# Substitutions in a minibinder against SufT

The target is the Fe-S cluster assembly protein SufT from unclassified Candidatus Omnitrophota, possibly a single domain of it.

Target sequence: MKFQEQEKITLLRDVEATEIPYGTKINLYKGTEVTLTQSLGGTFTVITHQGQMVSLSGKDADALGKDKASEISLPKTEAGEIDVEKAVWGQLRTCYDPEIPHNIVDLGLIYECKIEPINEAGDKKVSIVMTLTAPGCGMGDWLSKDARNKILTIPTVKDCNVQVTFDPPWDRSKMSPALRREFM

Starting binder sequence: SPDDEDERRLRRFLRRFIRMVEFYRRRLERAPDGGESREEIRELREQFANTMEFWPEIFEFMLERMRERRRQ

All structures and effects described here come from comparing computed models of the complex, and none is measured.

## Helix 1 and the surface around target F183

The first variant combines R8->I and E57->L, and predicted affinity increases. Binder R8, on helix 1, has no stable partner, whereas I8 rests against target H49. On helix 2, L57 gives up the salt bridge that E57 makes with target R172 but packs against that arginine and target F183. Nonpolar side chains may suit both sites, although their contributions cannot be separated. This variant becomes the reference, the design on which the next substitutions are made and against which they are judged.

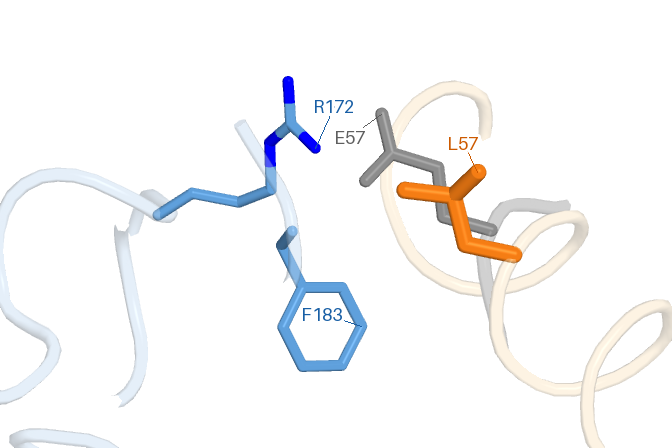
E57->L beside target R172 and F183, with the old side chain in gray, the new one in orange and target residues in blue. Here and below, any dashes link polar atoms that lie close in one sampled model; the text counts only contacts that most of the models share.

R9->G with R69->A is predicted to be harmful. In helix 1, binder R9 hydrogen-bonds to target Q6, lies against target T37 and forms a salt bridge with target E99; glycine keeps none of this. Binder R69 only grazes target Q6, so position 9 is the likelier cause, particularly as glycine also tends to destabilize helices. The reference is unchanged.

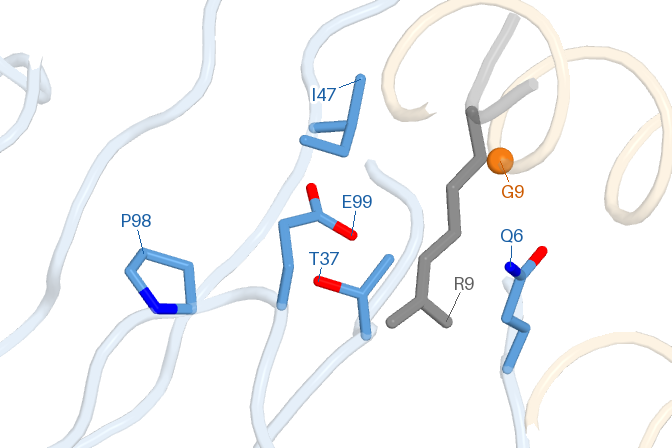
R9->G with target Q6, T37, I47, P98 and E99.

A variant carrying S1->K, L57->Y and I58->L is expected to be a weaker binder and is set aside. Binder residue 1 remains peripheral. Y57 keeps target F183 and reaches target M1 and the backbone of E182, but leaves target R172, while L58 trades target F183 for M1 and I100. Nearby, binder F54 loses target M175. The rearranged hydrophobic cluster may fit less well despite its new contacts.

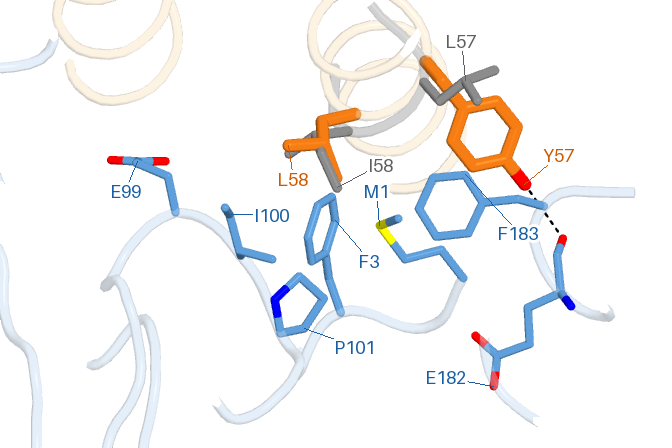
I58->L and L57->Y with target M1, F3, E99, I100, P101, E182 and F183.

## Contacts near target T133, T35 and W170

With T51->Q alone, predicted affinity decreases sharply. Like the threonine, binder Q51 on helix 2 touches target A134, and it adds a hydrogen bond to the backbone of target T133. However, the binder shifts on the target: its R12 leaves target G51 and M53, and its D6 loses a hydrogen bond to target Q6. The longer side chain may not fit among its present neighbors without displacing helix 1. The reference keeps T51.

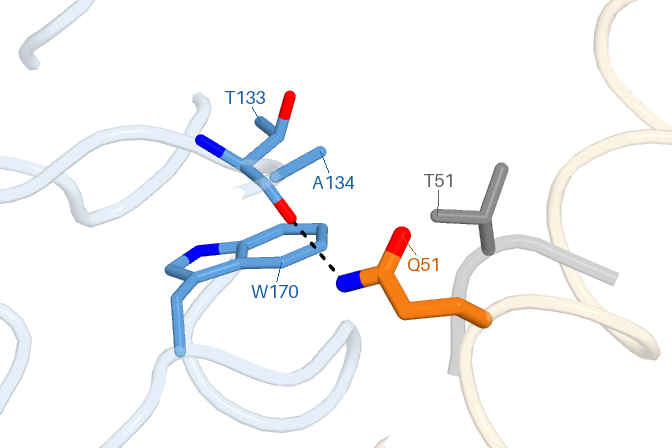
T51->Q with target T133, A134 and W170.

E5->V is computed to be favorable and enters the reference. Binder E5, at the start of helix 1, makes a salt bridge with target K8 and a hydrogen bond to target T35. Valine forfeits both and packs on target Q6 and T35, while binder I8 gains contact with target I47 and G51. A compact nonpolar residue probably lets this end of the helix settle onto the target's strands, which may be worth more than the polar bonds.

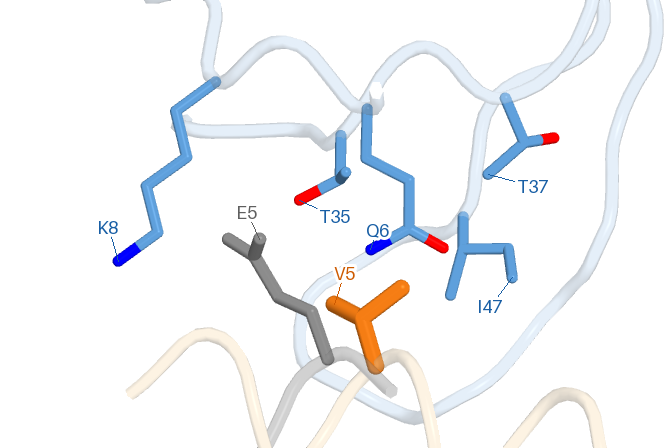
E5->V with target Q6, K8, T35, T37 and I47.

On its own, N50->D is expected to hurt, and the reference retains the asparagine. Binder N50 on helix 2 hydrogen-bonds to the backbone of target W170. Aspartate loses that bond, gains a salt bridge with target R172 and remains against the acidic target D171. In this setting, the new charge pair apparently does not repay the lost bond and the proximity of a like charge.

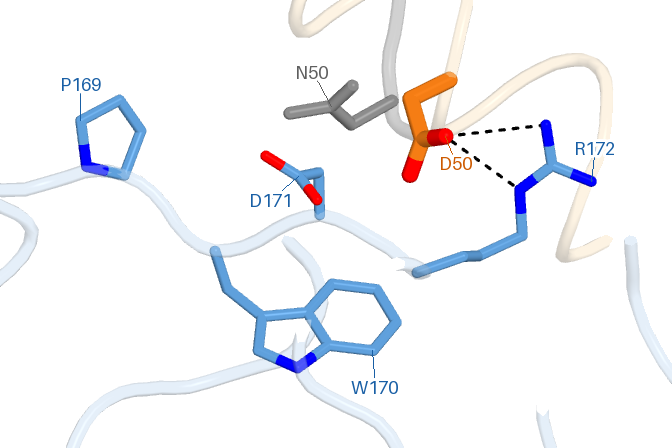
N50->D with target P169, W170, D171 and R172.

## Binder R12 and the aromatic positions

The pair R12->E and F54->A is predicted to be very harmful. In the reference, binder R12 hydrogen-bonds to the backbone of target I20 and lies on target M53, while binder F54 sits among target I100, T133, W170, R172, M175 and F183. The variant cannot be placed reliably on the target and is dropped. Emptying the hydrophobic pocket and reversing the charge are both plausible causes.

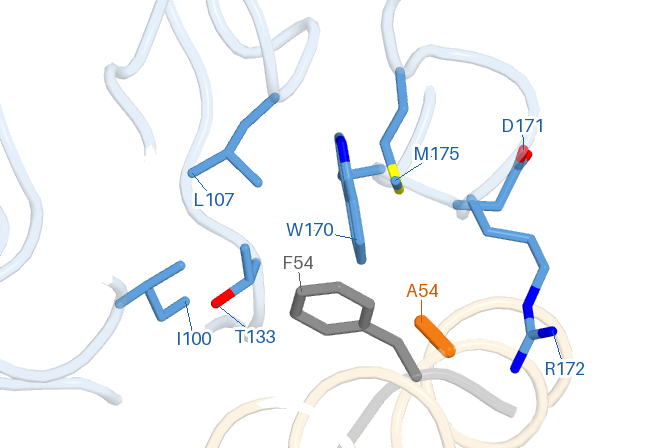
F54->A with target I100, L107, T133, W170, D171, R172 and M175.

Combining V5->S, R12->E and E46->I is also computed to be strongly unfavorable, so the reference stands. Binder S5 keeps target T35 but loses Q6, and binder E12 keeps target M53 but loses the bond to I20. On helix 2, I46 removes an acid from beside target D171 and touches target P169, yet this does not rescue the design. The recurrence of R12->E casts suspicion on an acid at this position, near target E99, though it is never tested alone.

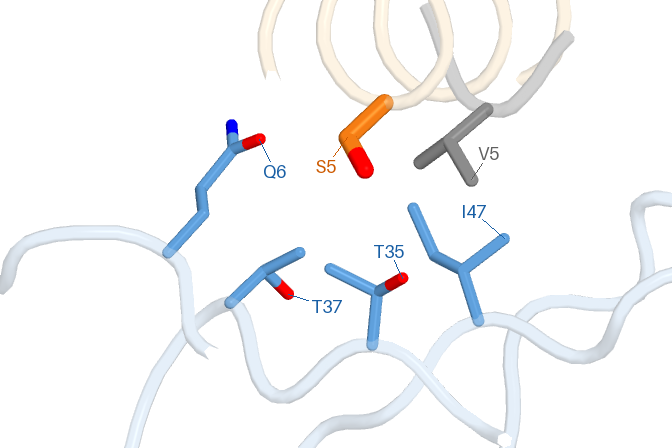
V5->S with target Q6, T35, T37 and I47.

Predicted affinity decreases steeply with V5->W, F23->T, E53->H and W55->Y, which are not retained. The model finds no trustworthy binding arrangement, so only the old contacts are informative. Binder V5 lies on target Q6 and T35, F23 covers target P135 and G136, and E53 pairs with target R172. Binder W55 packs on target I100 and hydrogen-bonds to target T133. Crowding at position 5 or disruption of any of the other sites could be responsible.

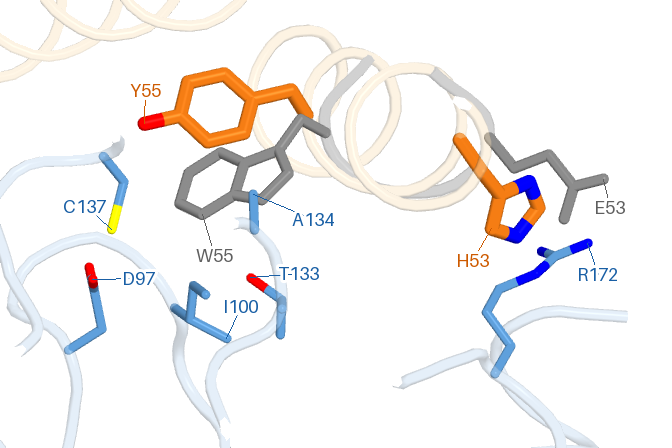
W55->Y and E53->H, with the variant overlaid on the earlier design's pose, near target D97, I100, T133, A134, C137 and R172.

The variant with F54->W, M62->I and R69->Q is expected to be a much weaker binder. Of the pocket that holds binder F54, tryptophan retains contact with target R172 alone, suggesting that the larger ring does not fit. Farther along helix 2, I62 scarcely reaches target E99, and Q69 loses target Q6. Binder R9 also parts from target Q6, I47 and E99. These losses cannot be assigned to one substitution, and the reference stays.

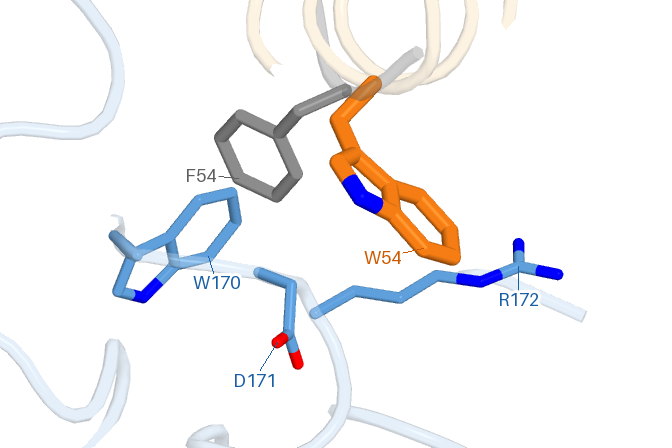
F54->W, with the old binder overlaid on the new pose, near target W170, D171 and R172.

## The target P135 loop and the binder's ends

Together, F23->W, F61->A and R65->N are predicted to be helpful and define a new reference. On helix 1, W23 stays on target P135, though it loses G136. Binder F61 and R65 have no persistent contacts, whereas A61 meets target M1 and N65 meets target F3. Binder I58 and M62 also move onto these target residues. Smaller side chains may let the target's N terminus approach helix 2, but the tryptophan could contribute as well.

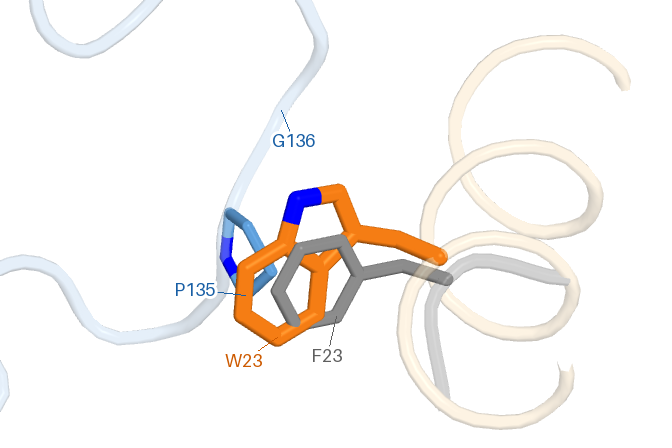
F23->W with target P135 and G136.

P2->N leaves predicted affinity about the same and is not adopted. Either residue, in the binder's N-terminal loop, merely brushes target Q6 and K8, consistent with a position at the edge of the interface.

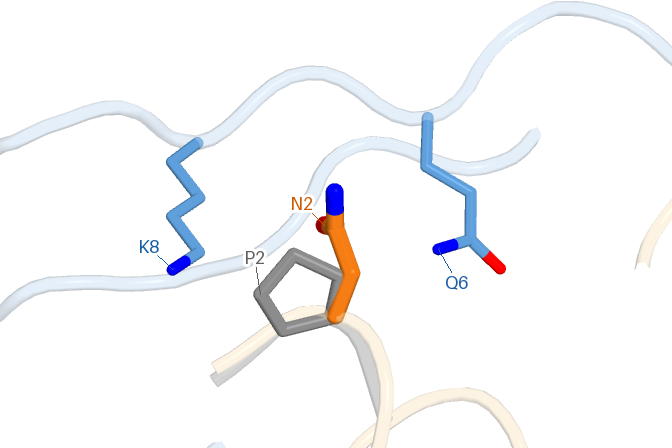
P2->N with target Q6 and K8.

Y24->R is expected to hurt severely, and the reference keeps its tyrosine. Binder Y24 on helix 1 packs against target P135, and with arginine no dependable complex is modelled. Aromatic rings stack well on proline, and a flexible, charged side chain is probably a poor replacement. The tyrosine might also support the binder's own fold.

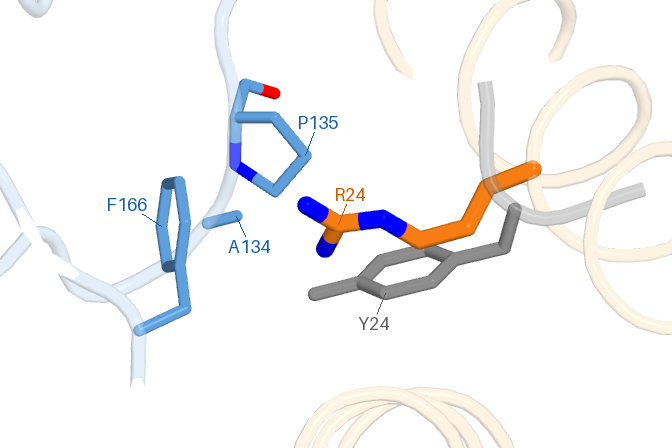
Y24->R, with the variant overlaid on the earlier design's pose, near target A134, P135 and F166.

## Helix 2 and the target's loops and N terminus

With M20->A, N50->D, T51->Q and M62->Y, predicted affinity increases, and the whole set passes into the reference. Binder A20 on helix 1 keeps target A134 and adds P135. Binder D50 exchanges the bond to target W170 for a salt bridge and a backbone hydrogen bond with target R172. Q51 preserves the bond to the backbone of target T133 that T51 makes in the preceding reference, while Y62 stays on target F3 and hydrogen-bonds to target Q6.

N50->D and T51->Q are each computed to be unfavorable alone in earlier references, so context appears to matter. Binder residues 20 and 51 both border target A134, and shortening the methionine may make room for glutamine. No variant isolates this explanation.

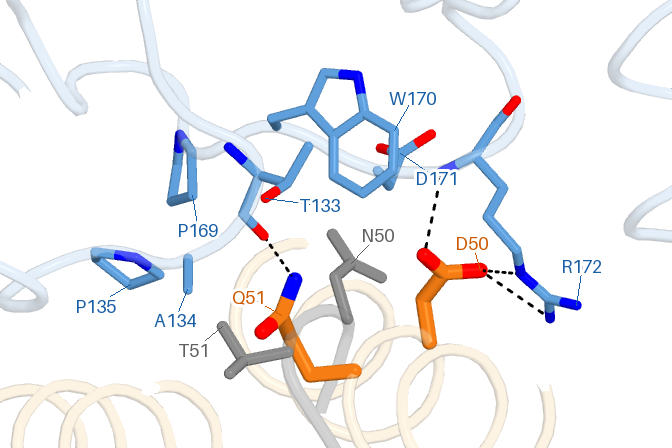
N50->D and T51->Q with target T133, A134, P135, P169, W170, D171 and R172.

Repeated in this background, P2->N is predicted to be harmless but no help. Binder N2 now hydrogen-bonds to target Q6, as does binder D6, whereas the proline has no lasting contact. Such peripheral bonds may do little more than replace bonds to water. The reference keeps P2.

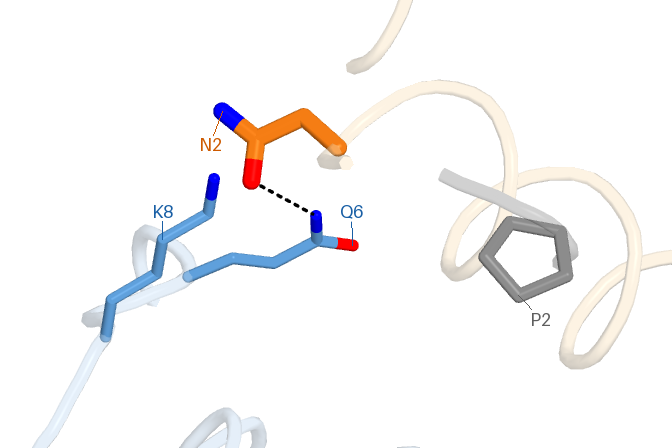
P2->N, with the old binder overlaid on the new pose, near target Q6 and K8.

N65->K is computed to be unfavorable and is not kept. Near the end of helix 2, binder N65 both packs on target F3 and hydrogen-bonds to its backbone; lysine keeps just the packing. Bonds from binder R9 to target Q6 and from binder Q47 to target P169 also disappear. The short amide probably secures the target's N terminus better than a long cationic chain.

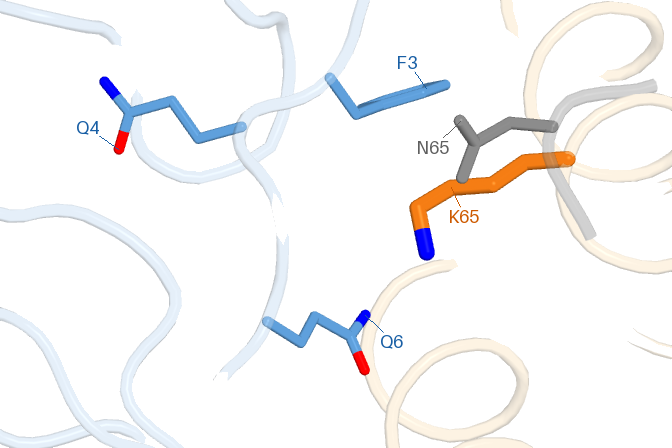
N65->K with target F3, Q4 and Q6.

## The resulting interface

The best design overall carries E5->V, R8->I, M20->A, F23->W, N50->D, T51->Q, E57->L, F61->A, M62->Y and R65->N. Its interface is modelled with confidence, and it is expected to be a much stronger binder than the starting design.

Final binder sequence: SPDDVDEIRLRRFLRRFIRAVEWYRRRLERAPDGGESREEIRELREQFADQMEFWPLIFEAYLENMRERRRQ

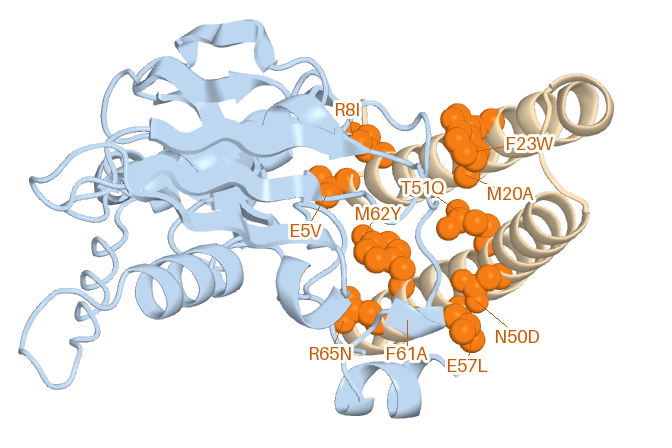
The whole final complex, with the target in pale blue, the binder in pale orange and side chains that differ from the start as orange spheres.

Along helix 1, the predictions favor compact nonpolar residues at binder positions 5 and 8, against target T35, I47 and G51. They retain arginine at binder positions 9, 12 and 16, facing target Q6 and the acidic D97 and E99. Over target P135 they favor aromatic rings at 23 and 24, with the clearest evidence for Y24.

Along helix 2, they favor phenylalanine at binder position 54, in the pocket lined by target I100, W170, M175 and F183, flanked by binder W55, L57 and I58. Binder D50 and E53 complement target R172, but D50 and Q51 are supported only in the combination that includes A20 and Y62. Binder A61, Y62 and N65 suit the target's N-terminal M1, F3 and Q6.

The predictions argue against arginine at binder position 24 and lysine at 65. From combined substitutions, they also suggest avoiding glycine at 9, an acid at 12, and either alanine or tryptophan at 54. Throughout, an added hydrogen bond or salt bridge appears to count for less than preserving the fit of both helices.